# Shaping a nanobody against an MSMEG_0570 family protein

The starting design is a nanobody modelled against a largely helical patch of an alphaproteobacterial MSMEG_0570 family nitrogen starvation response protein. All structures and binding outcomes here come from computation, not measurement.

Target: MPEVRFTLRWPDGSEDVCYSPSTVITRFFTVGESYALPDFLTRARIGYEKASMRVAERYGYACTAAMAELDRIEARAATFEGQAEAAVACTAMSQ

Starting design: DVQLVESGGGLVQAGGSLRLSCAASGFTIRDYIMYWGRQAPGKGREWVSGISRIDGYKAYASSVKGRFTISRDNAKNTLYLQMNNLKPEDTALYYCAKADRHSMAYISYWGQGTQVTVSS

Modelled complex:
Amino acid sequence: MPEVRFTLRWPDGSEDVCYSPSTVITRFFTVGESYALPDFLTRARIGYEKASMRVAERYGYACTAAMAELDRIEARAATFEGQAEAAVACTAMSQ
Amino acid sequence: DVQLVESGGGLVQAGGSLRLSCAASGFTIRDYIMYWGRQAPGKGREWVSGISRIDGYKAYASSVKGRFTISRDNAKNTLYLQMNNLKPEDTALYYCAKADRHSMAYISYWGQGTQVTVSS
């Protein structure tokens, strides 16, 4: 199953490389775009839930790596809650 | 306490239809990924279908795609599986499950199940 890696820039300027086991995540993030924190979280949650379900649909088991990655992303995002106009940018994406 | 109670199983002829229900209590099904699974005699558990929490995305095992439809009624806190064009190989104990996405465990709670038997 094709994998995707994409890079997020957080409000403090730091970057994370994120993994997805499915290309479905590419429908939710565009390189060069920034997303307000609530919008970013909605996109991440929907995208990773779909990615996990695509793995289950194909192989008959849930993808724990996808859910772990979402947990990590949510934990990082939580450190920026309460910051006015916090946004997350997608700066790179591999095919 | 979390409870999942499946119903709607029974004996049906091949080609027939059944609708399974899974009544949930102790939690709100909208907040969780929900699944149907089944276990045929002498076999391991098989994932059948799932529905995501946020946008209601539905996924199906290849063996049931096009024949089964998962749905939920958030007002009744109930998950459904519409099963059409049933085949003898669909004979199994069917159960619903609540996934806990914050742990390495894929499924946190299971119901007791409802038996579906498809005669040829």
């Amino acid at each position: 199953m094709p994998e995707v890696r994409f890079t997020l820039r957080w409000p403090d300027g730091s970057e994370d490389v994120c993994y997805s086991p499915s290309t479905v995540i590419t429908r939710f993030f565009t390189v060069g775009e920034s997303y307000a924190l609530p919008d970013f979280l909605t996109r991440a949650r929907i995208g990773y839930e779909k990615a996990s379900m695509r793995v289950a649909e194909r192989y008959g088991y849930a993808c724990t790596a996808a859910m772990a990655e979402l947990d990590r992303i949510e934990a990082r995002a939580a450190t920026f809650e309460g910051q006015a106009e916090a946004a997350v940018a997608c700066t790179a994406m591999s095919q | 306490d979390v409870q999942l109670v499946e119903s709607g199983g029974g004996l049906v002829q091949a080609g027939g239809s059944l609708r399974l229900s899974c009544a949930a209590s102790g939690f709100t099904i909208r907040d969780y990924i929900m699944y149907w699974g089944r276990q045929a005699p002498g076999k391991g558990r098989e994932w059948v279908s799932g529905i995501s929490r946020i946008d209601g995305y539905k996924a199906y095992a290849s063996s049931v795609k096009g024949r089964f439809t998962i749905s939920r009624d958030n007002a009744k806190n109930t998950l459904y599986l519409q099963m059409n064009n049933l085949k003898p190989e669909d004979t199994a104990l069917y159960y619903c499950a609540k996934a806990d996405r914050h742990s390495m465990a894929y499924i946190s709670y299971w119901g007791q199940g409802t038996q579906v038997t498809v005669s040829s």

Numbering runs sequentially along each chain, without an antibody scheme. Of the binder's three loops, CDR2 dominates the contact: R53 forms a salt bridge with target E49, D55 pairs with target K50, I54 lies against target R45 and I46, and Y57 and A59 cover target M53. In CDR1, I33 also meets target E49. In CDR3, R101 pairs with target D71 and E74, while Y106 touches target A62. Framework residues W47 and K65 reach target E57.

## 1. S52T

Problem: What does adding a methyl group in CDR2, through S52T, do?

Solution: The design is predicted to bind better and becomes the running best. Serine touches target E49; threonine also reaches target M53, probably filling a small gap beside that nonpolar side chain.

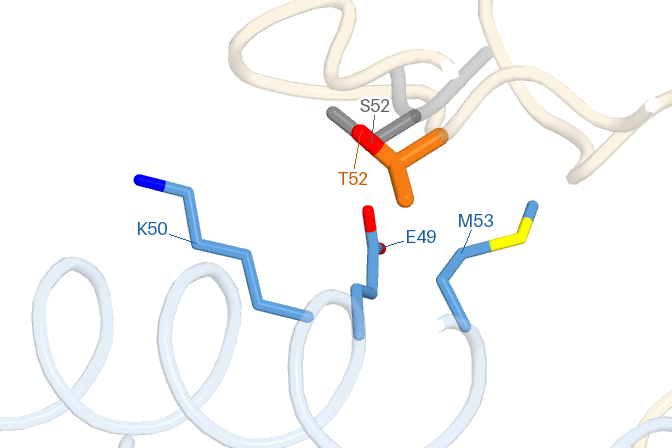
S52T beside target E49, K50 and M53, with the old side chain gray, the new orange and target residues blue. Throughout, dashed lines are the polar contacts of just the one model drawn; the text counts only contacts that most of the models share.

## 2. T28S/I54Y/Y106W

Problem: How does T28S/I54Y/Y106W, spanning all three loops, fare?

Solution: Predicted binding is about the same, so the running best stays. Binder position 54 trades target I46 for E49, and position 106 trades target A62, T64 and M67 for Y61. Position 28 makes no steady contact, and binder K65 loses its salt bridge.

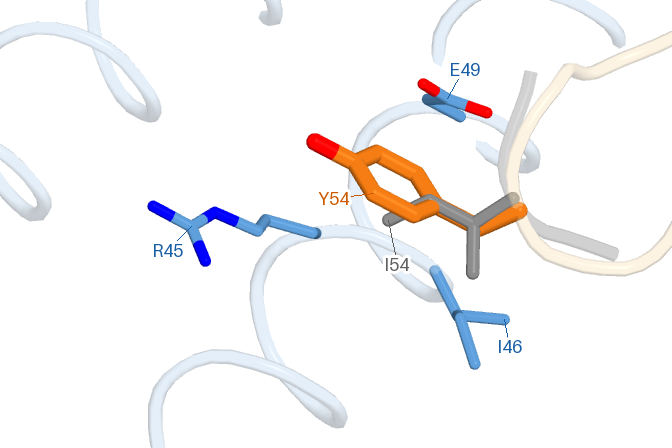
I54Y with target R45, I46 and E49.

## 3. I54L/Y106A

Problem: What follows when I54L/Y106A reshapes one side chain and strips another's ring?

Solution: The predicted effect is neutral, and neither change is kept. Leucine preserves the contacts with target R45 and I46. Alanine loses tyrosine's contacts, suggesting that the ring contributes little at this stage.

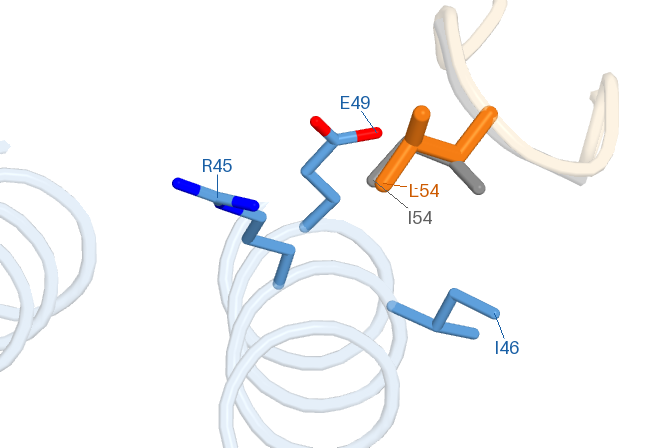
I54L near target R45, I46 and E49.

## 4. Y35E/T52H/D55T

Problem: What happens when Y35E/T52H/D55T redistributes charge across CDR1 and CDR2?

Solution: The design is a far poorer predicted binder and is dropped. Binder Y35 and T52 normally meet target M53, while D55 pairs with target K50. No reliable pose emerges, so disrupted packing and charge pairing are only plausible causes.

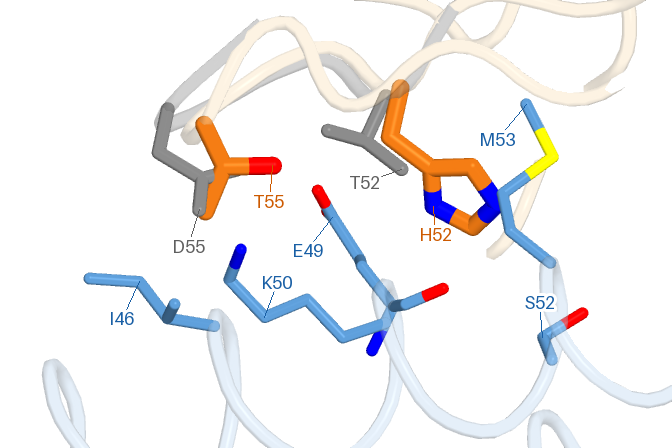
T52H/D55T with target E49, K50 and M53.

## 5. I33W/R53N/H102Q

Problem: Does I33W/R53N/H102Q, with a change in each loop, shift the prediction?

Solution: The predicted effect is strongly negative, and the running best stands. The new placement is uncertain. Asparagine cannot reproduce arginine's salt bridge to target E49, and tryptophan may crowd isoleucine's place by target E49 and M67. Binder H102 only grazes target D71 beforehand.

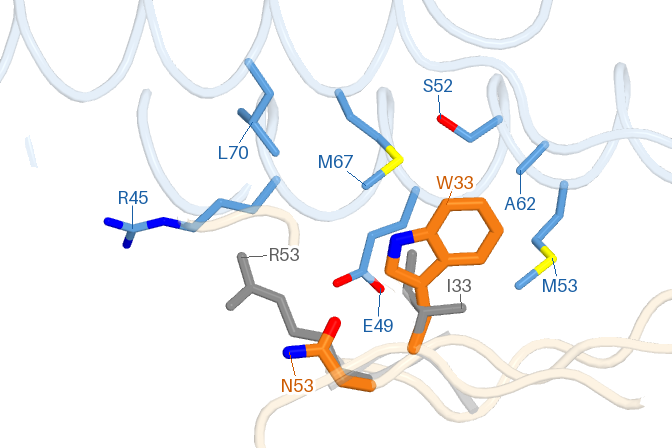
I33W/R53N among target R45, E49 and M67.

## 6. T52S/I54Y/M104G

Problem: What if serine returns as part of T52S/I54Y/M104G?

Solution: Predicted binding holds level, and nothing carries forward. Serine gives up target M53, tyrosine hydrogen-bonds to target R45, and glycine brushes target A68 and D71. Gains may offset the loss.

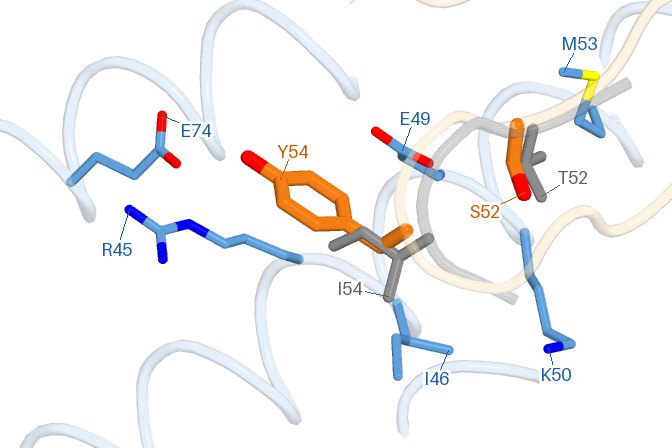
T52S/I54Y beside target R45, E49 and M53.

## 7. Y106F

Problem: Does removing a CDR3 hydroxyl through Y106F matter?

Solution: The design is predicted to bind about equally well, and tyrosine stays. Phenylalanine loses steady contact with target A62, T64 and M67, again suggesting that this packing adds little here.

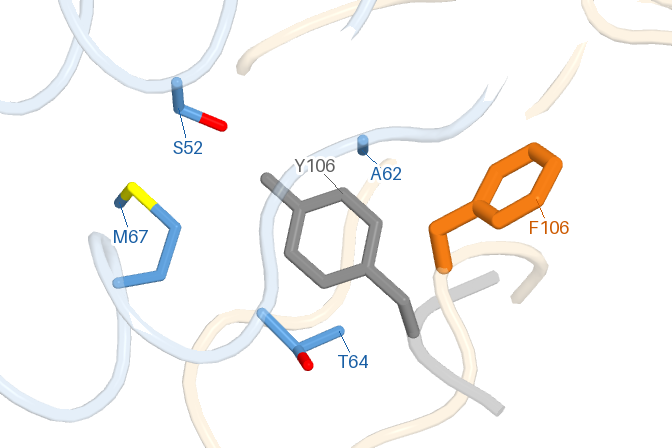
Y106F with target A62, T64 and M67.

## 8. I54E/A59H

Problem: How does a more polar CDR2, with I54E/A59H, perform?

Solution: It is predicted to bind far worse and is discarded. No dependable pose shows why. Histidine may be too large for alanine's spot against target M53 and E57, or glutamate may suit target I46 less than isoleucine does.

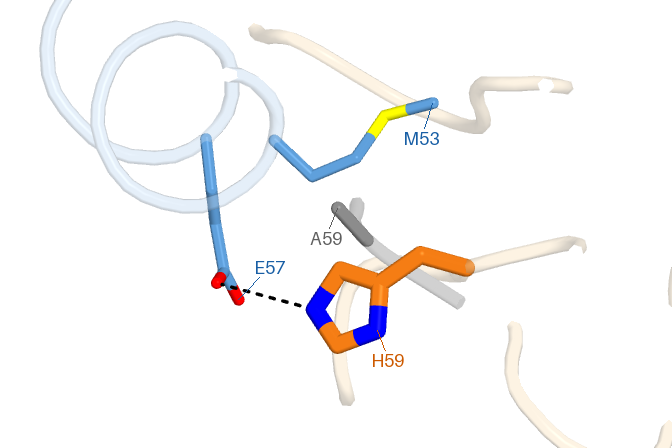
A59H beside target M53 and E57.

## 9. I33M/A99M/S103Y

Problem: What does I33M/A99M/S103Y do in CDR1 and CDR3?

Solution: This is a better predicted binder and the new running best. Binder M33 keeps target E49 and M67 and adds M53. M99 reaches target A62, which alanine does not, while position 103 still lacks steady contact. Binder W47 also gains a backbone hydrogen bond to target G60. Flexible methionines may fill gaps, though no change is tested alone.

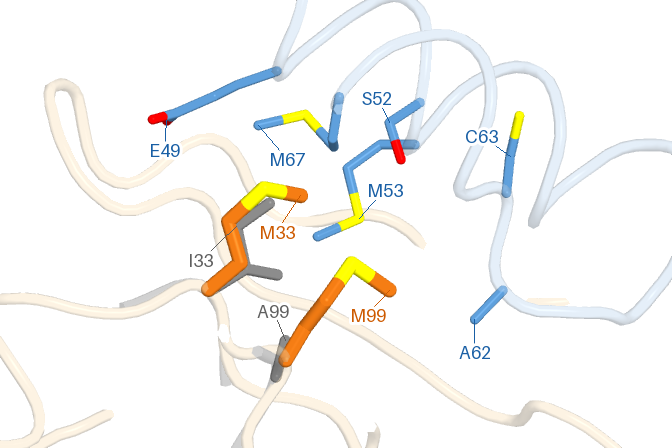
I33M/A99M with target E49, M53, A62 and M67.

## 10. G50M

Problem: What about another methionine, G50M, at the start of CDR2?

Solution: The predicted effect is strongly negative, so glycine stays. Glycine just touches target M53, and the methionine variant has no trustworthy pose. There is probably no room for a long side chain.

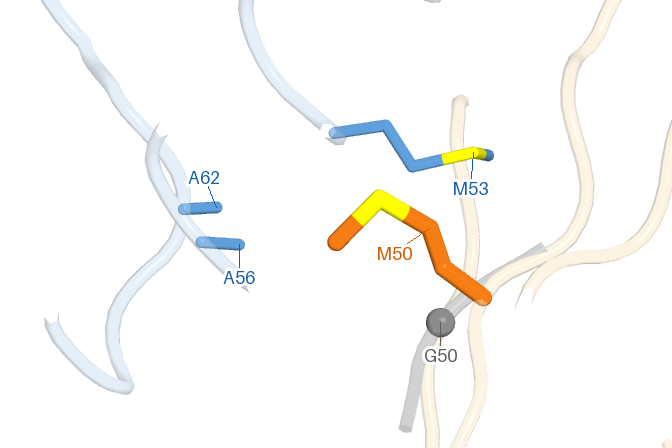
G50M near target M53, A56 and A62.

## 11. T52I/I54T/Y106V

Problem: How do the beta-branched residues of T52I/I54T/Y106V fare?

Solution: The design is predicted to bind worse and is set aside. Binder I52 adds contact with target K50, T54 loses target R45, and V106 gains target A68 but loses D71 and a hydrogen bond to the target M67 backbone. Either crowding or lost contacts could be responsible.

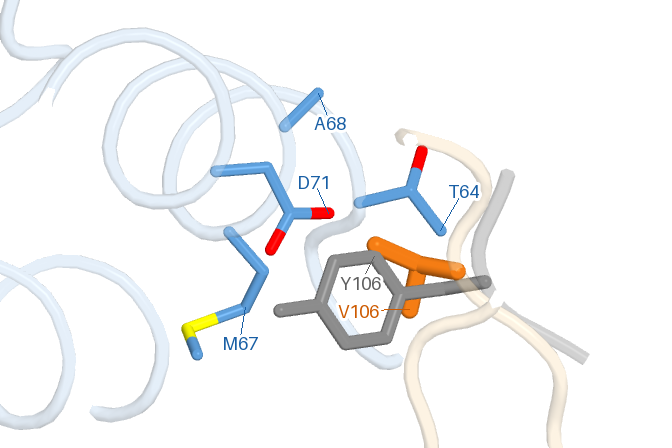
Y106V with target T64, M67, A68 and D71.

## 12. T52Y/R53K

Problem: What comes of T52Y/R53K, which adds a ring to CDR2 while preserving charge?

Solution: It is a much poorer predicted binder and is not kept. Its placement is unresolved. Tyrosine may overfill threonine's space by target E49 and M53, and lysine may not match arginine's geometry against target E49.

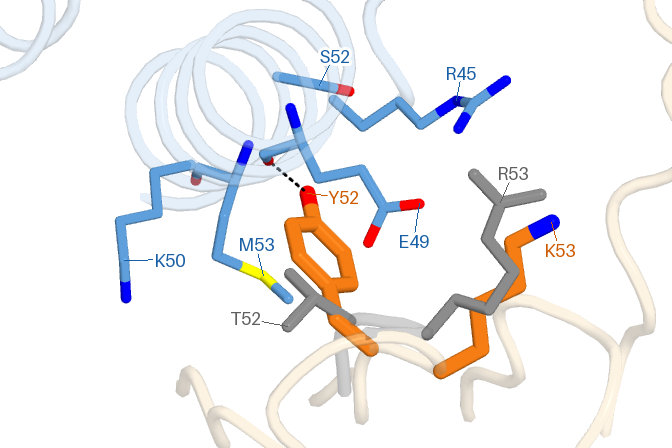
T52Y/R53K beside target R45, E49 and M53.

## 13. M104G/Y106W/S108L

Problem: How does CDR3 respond to M104G/Y106W/S108L?

Solution: The predicted effect is positive, making this the running best. Tryptophan retains tyrosine's contacts, adding target A68 and a hydrogen bond to target D71. Leucine newly reaches target A62, while position 104 has no steady partner. Broader nonpolar coverage may outweigh the loss of binder W47's backbone hydrogen bond, but the credit cannot be divided.

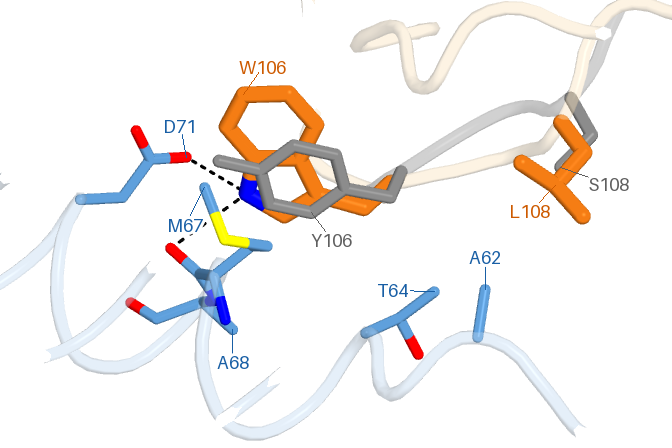
Y106W/S108L with target A62, M67, A68 and D71.

## 14. I107V

Problem: What does shortening a CDR3 side chain through I107V do?

Solution: Predicted binding is essentially unchanged, and isoleucine remains. Neither residue steadily contacts the target, and binder M99 loses target M67 without evident cost.

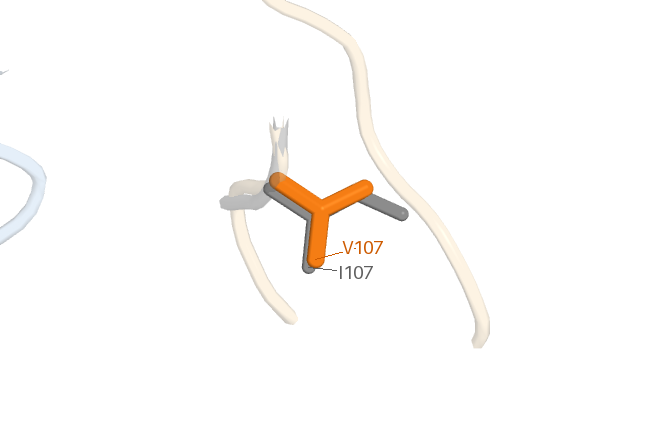
I107V, with no target residue near enough to draw.

## 15. I51L/T52M

Problem: How do the neighbouring CDR2 changes I51L/T52M turn out?

Solution: The design is predicted to bind far worse and is dropped. Position 51 still skims target M53. Methionine adds contact with target K50, but binder R53 and I54 lose their backbone hydrogen bonds to target E49. Extra bulk may displace the loop.

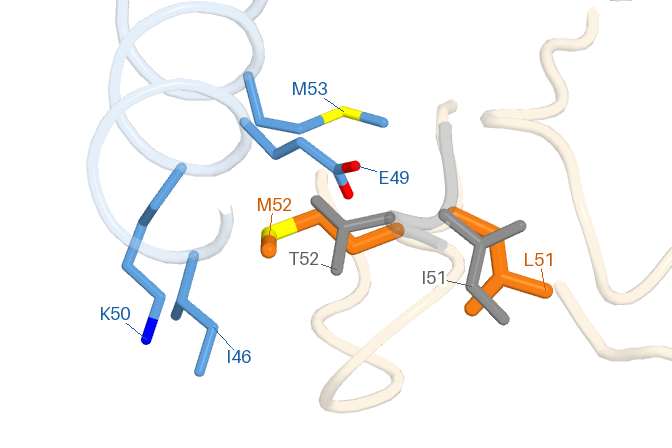
I51L/T52M near target E49, K50 and M53.

## 16. Y35E/R53Y/Y57F

Problem: What is the effect of Y35E/R53Y/Y57F in CDR1 and CDR2?

Solution: The predicted effect is sharply negative, so the running best holds. With no credible pose, the cause is uncertain. The changes remove the salt bridge to target E49, replace a ring beside target M53 and A62 with a charge, and trim a hydroxyl from the ring against target K50.

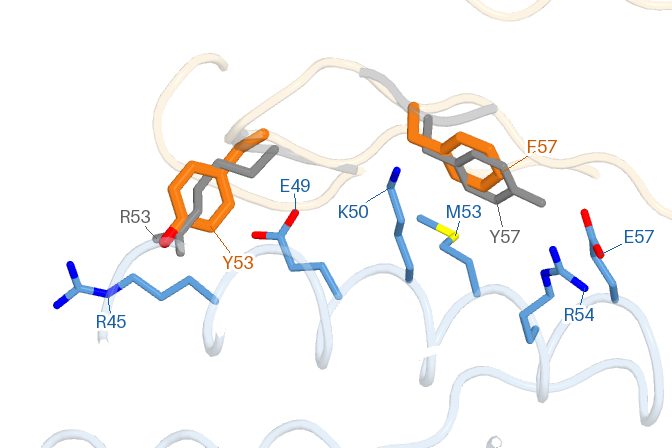
R53Y/Y57F among target E49, K50 and M53.

## 17. R30S/I54Y/W106Y

Problem: Where does R30S/I54Y/W106Y, which restores a CDR3 tyrosine, land?

Solution: It is a comparable predicted binder and is not adopted. Position 30 has no steady contact, and Y54 keeps the backbone hydrogen bond to target E49. Y106 covers the same residues as tryptophan without its hydrogen bonds, so those bonds may be dispensable.

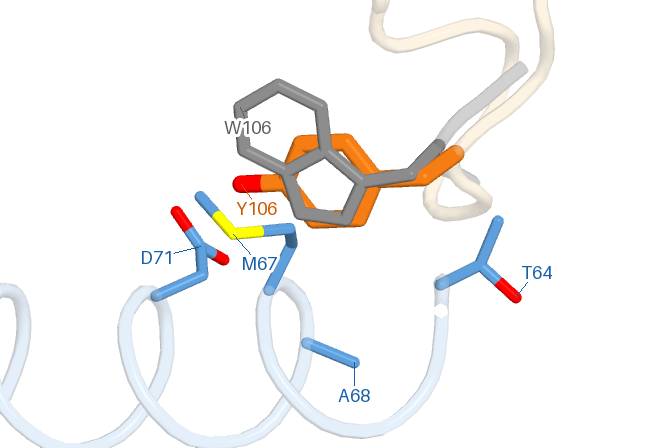
W106Y with target T64, M67, A68 and D71.

## 18. D100T/R101K

Problem: What happens when D100T/R101K alters adjacent charged residues in CDR3?

Solution: The design is predicted to bind better, and both changes are kept. Lysine preserves arginine's salt bridge to target D71 and also nestles against it. Position 100 makes no steady contact, but removing its negative charge may help near an acidic target residue. Either change could account for the gain.

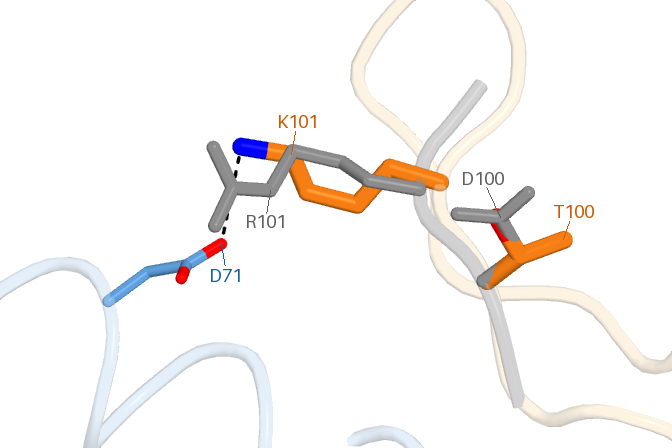
D100T/R101K beside target D71.

## What this target wants

Design 18 is the overall best, a far better predicted binder than the start, with a confidently modelled interface. It carries I33M/S52T/A99M/D100T/R101K/S103Y/M104G/Y106W/S108L.

Final design: DVQLVESGGGLVQAGGSLRLSCAASGFTIRDYMMYWGRQAPGKGREWVSGITRIDGYKAYASSVKGRFTISRDNAKNTLYLQMNNLKPEDTALYYCAKMTKHYGAWILYWGQGTQVTVSS

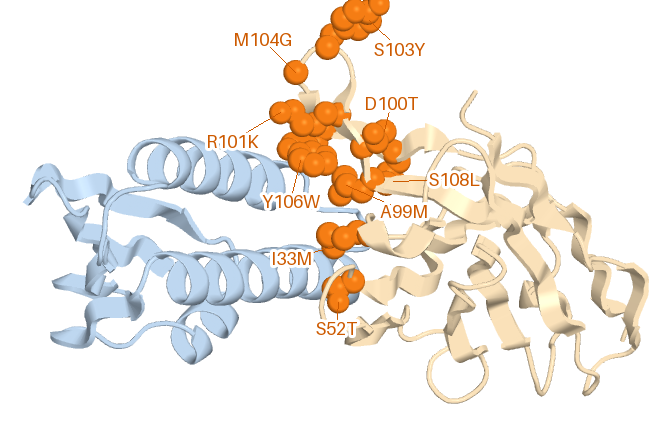
The final complex, with the target pale blue, the binder pale orange and side chains that differ from the start as orange spheres.

The predictions favor nonpolar coverage of target M53, A62 and M67, supplied by binder M33, Y35, Y57, M99, W106 and L108. Around it they favor complementary charges: binder R53, D55, K65 and K101 pair with target E49, K50, E57 and D71, respectively.

In CDR2, they favor glycine at 50, threonine at 52 and a backbone placed to hydrogen-bond with target E49. Binder positions 54 and 106 are more forgiving, accepting several hydrophobic or aromatic side chains.

They disfavor methionine at binder position 50. Designs with anything larger than threonine at 52, a replacement for R53, glutamate at 35 or 54, or histidine at 59 are also poorer predicted binders, although those changes appear only in combinations.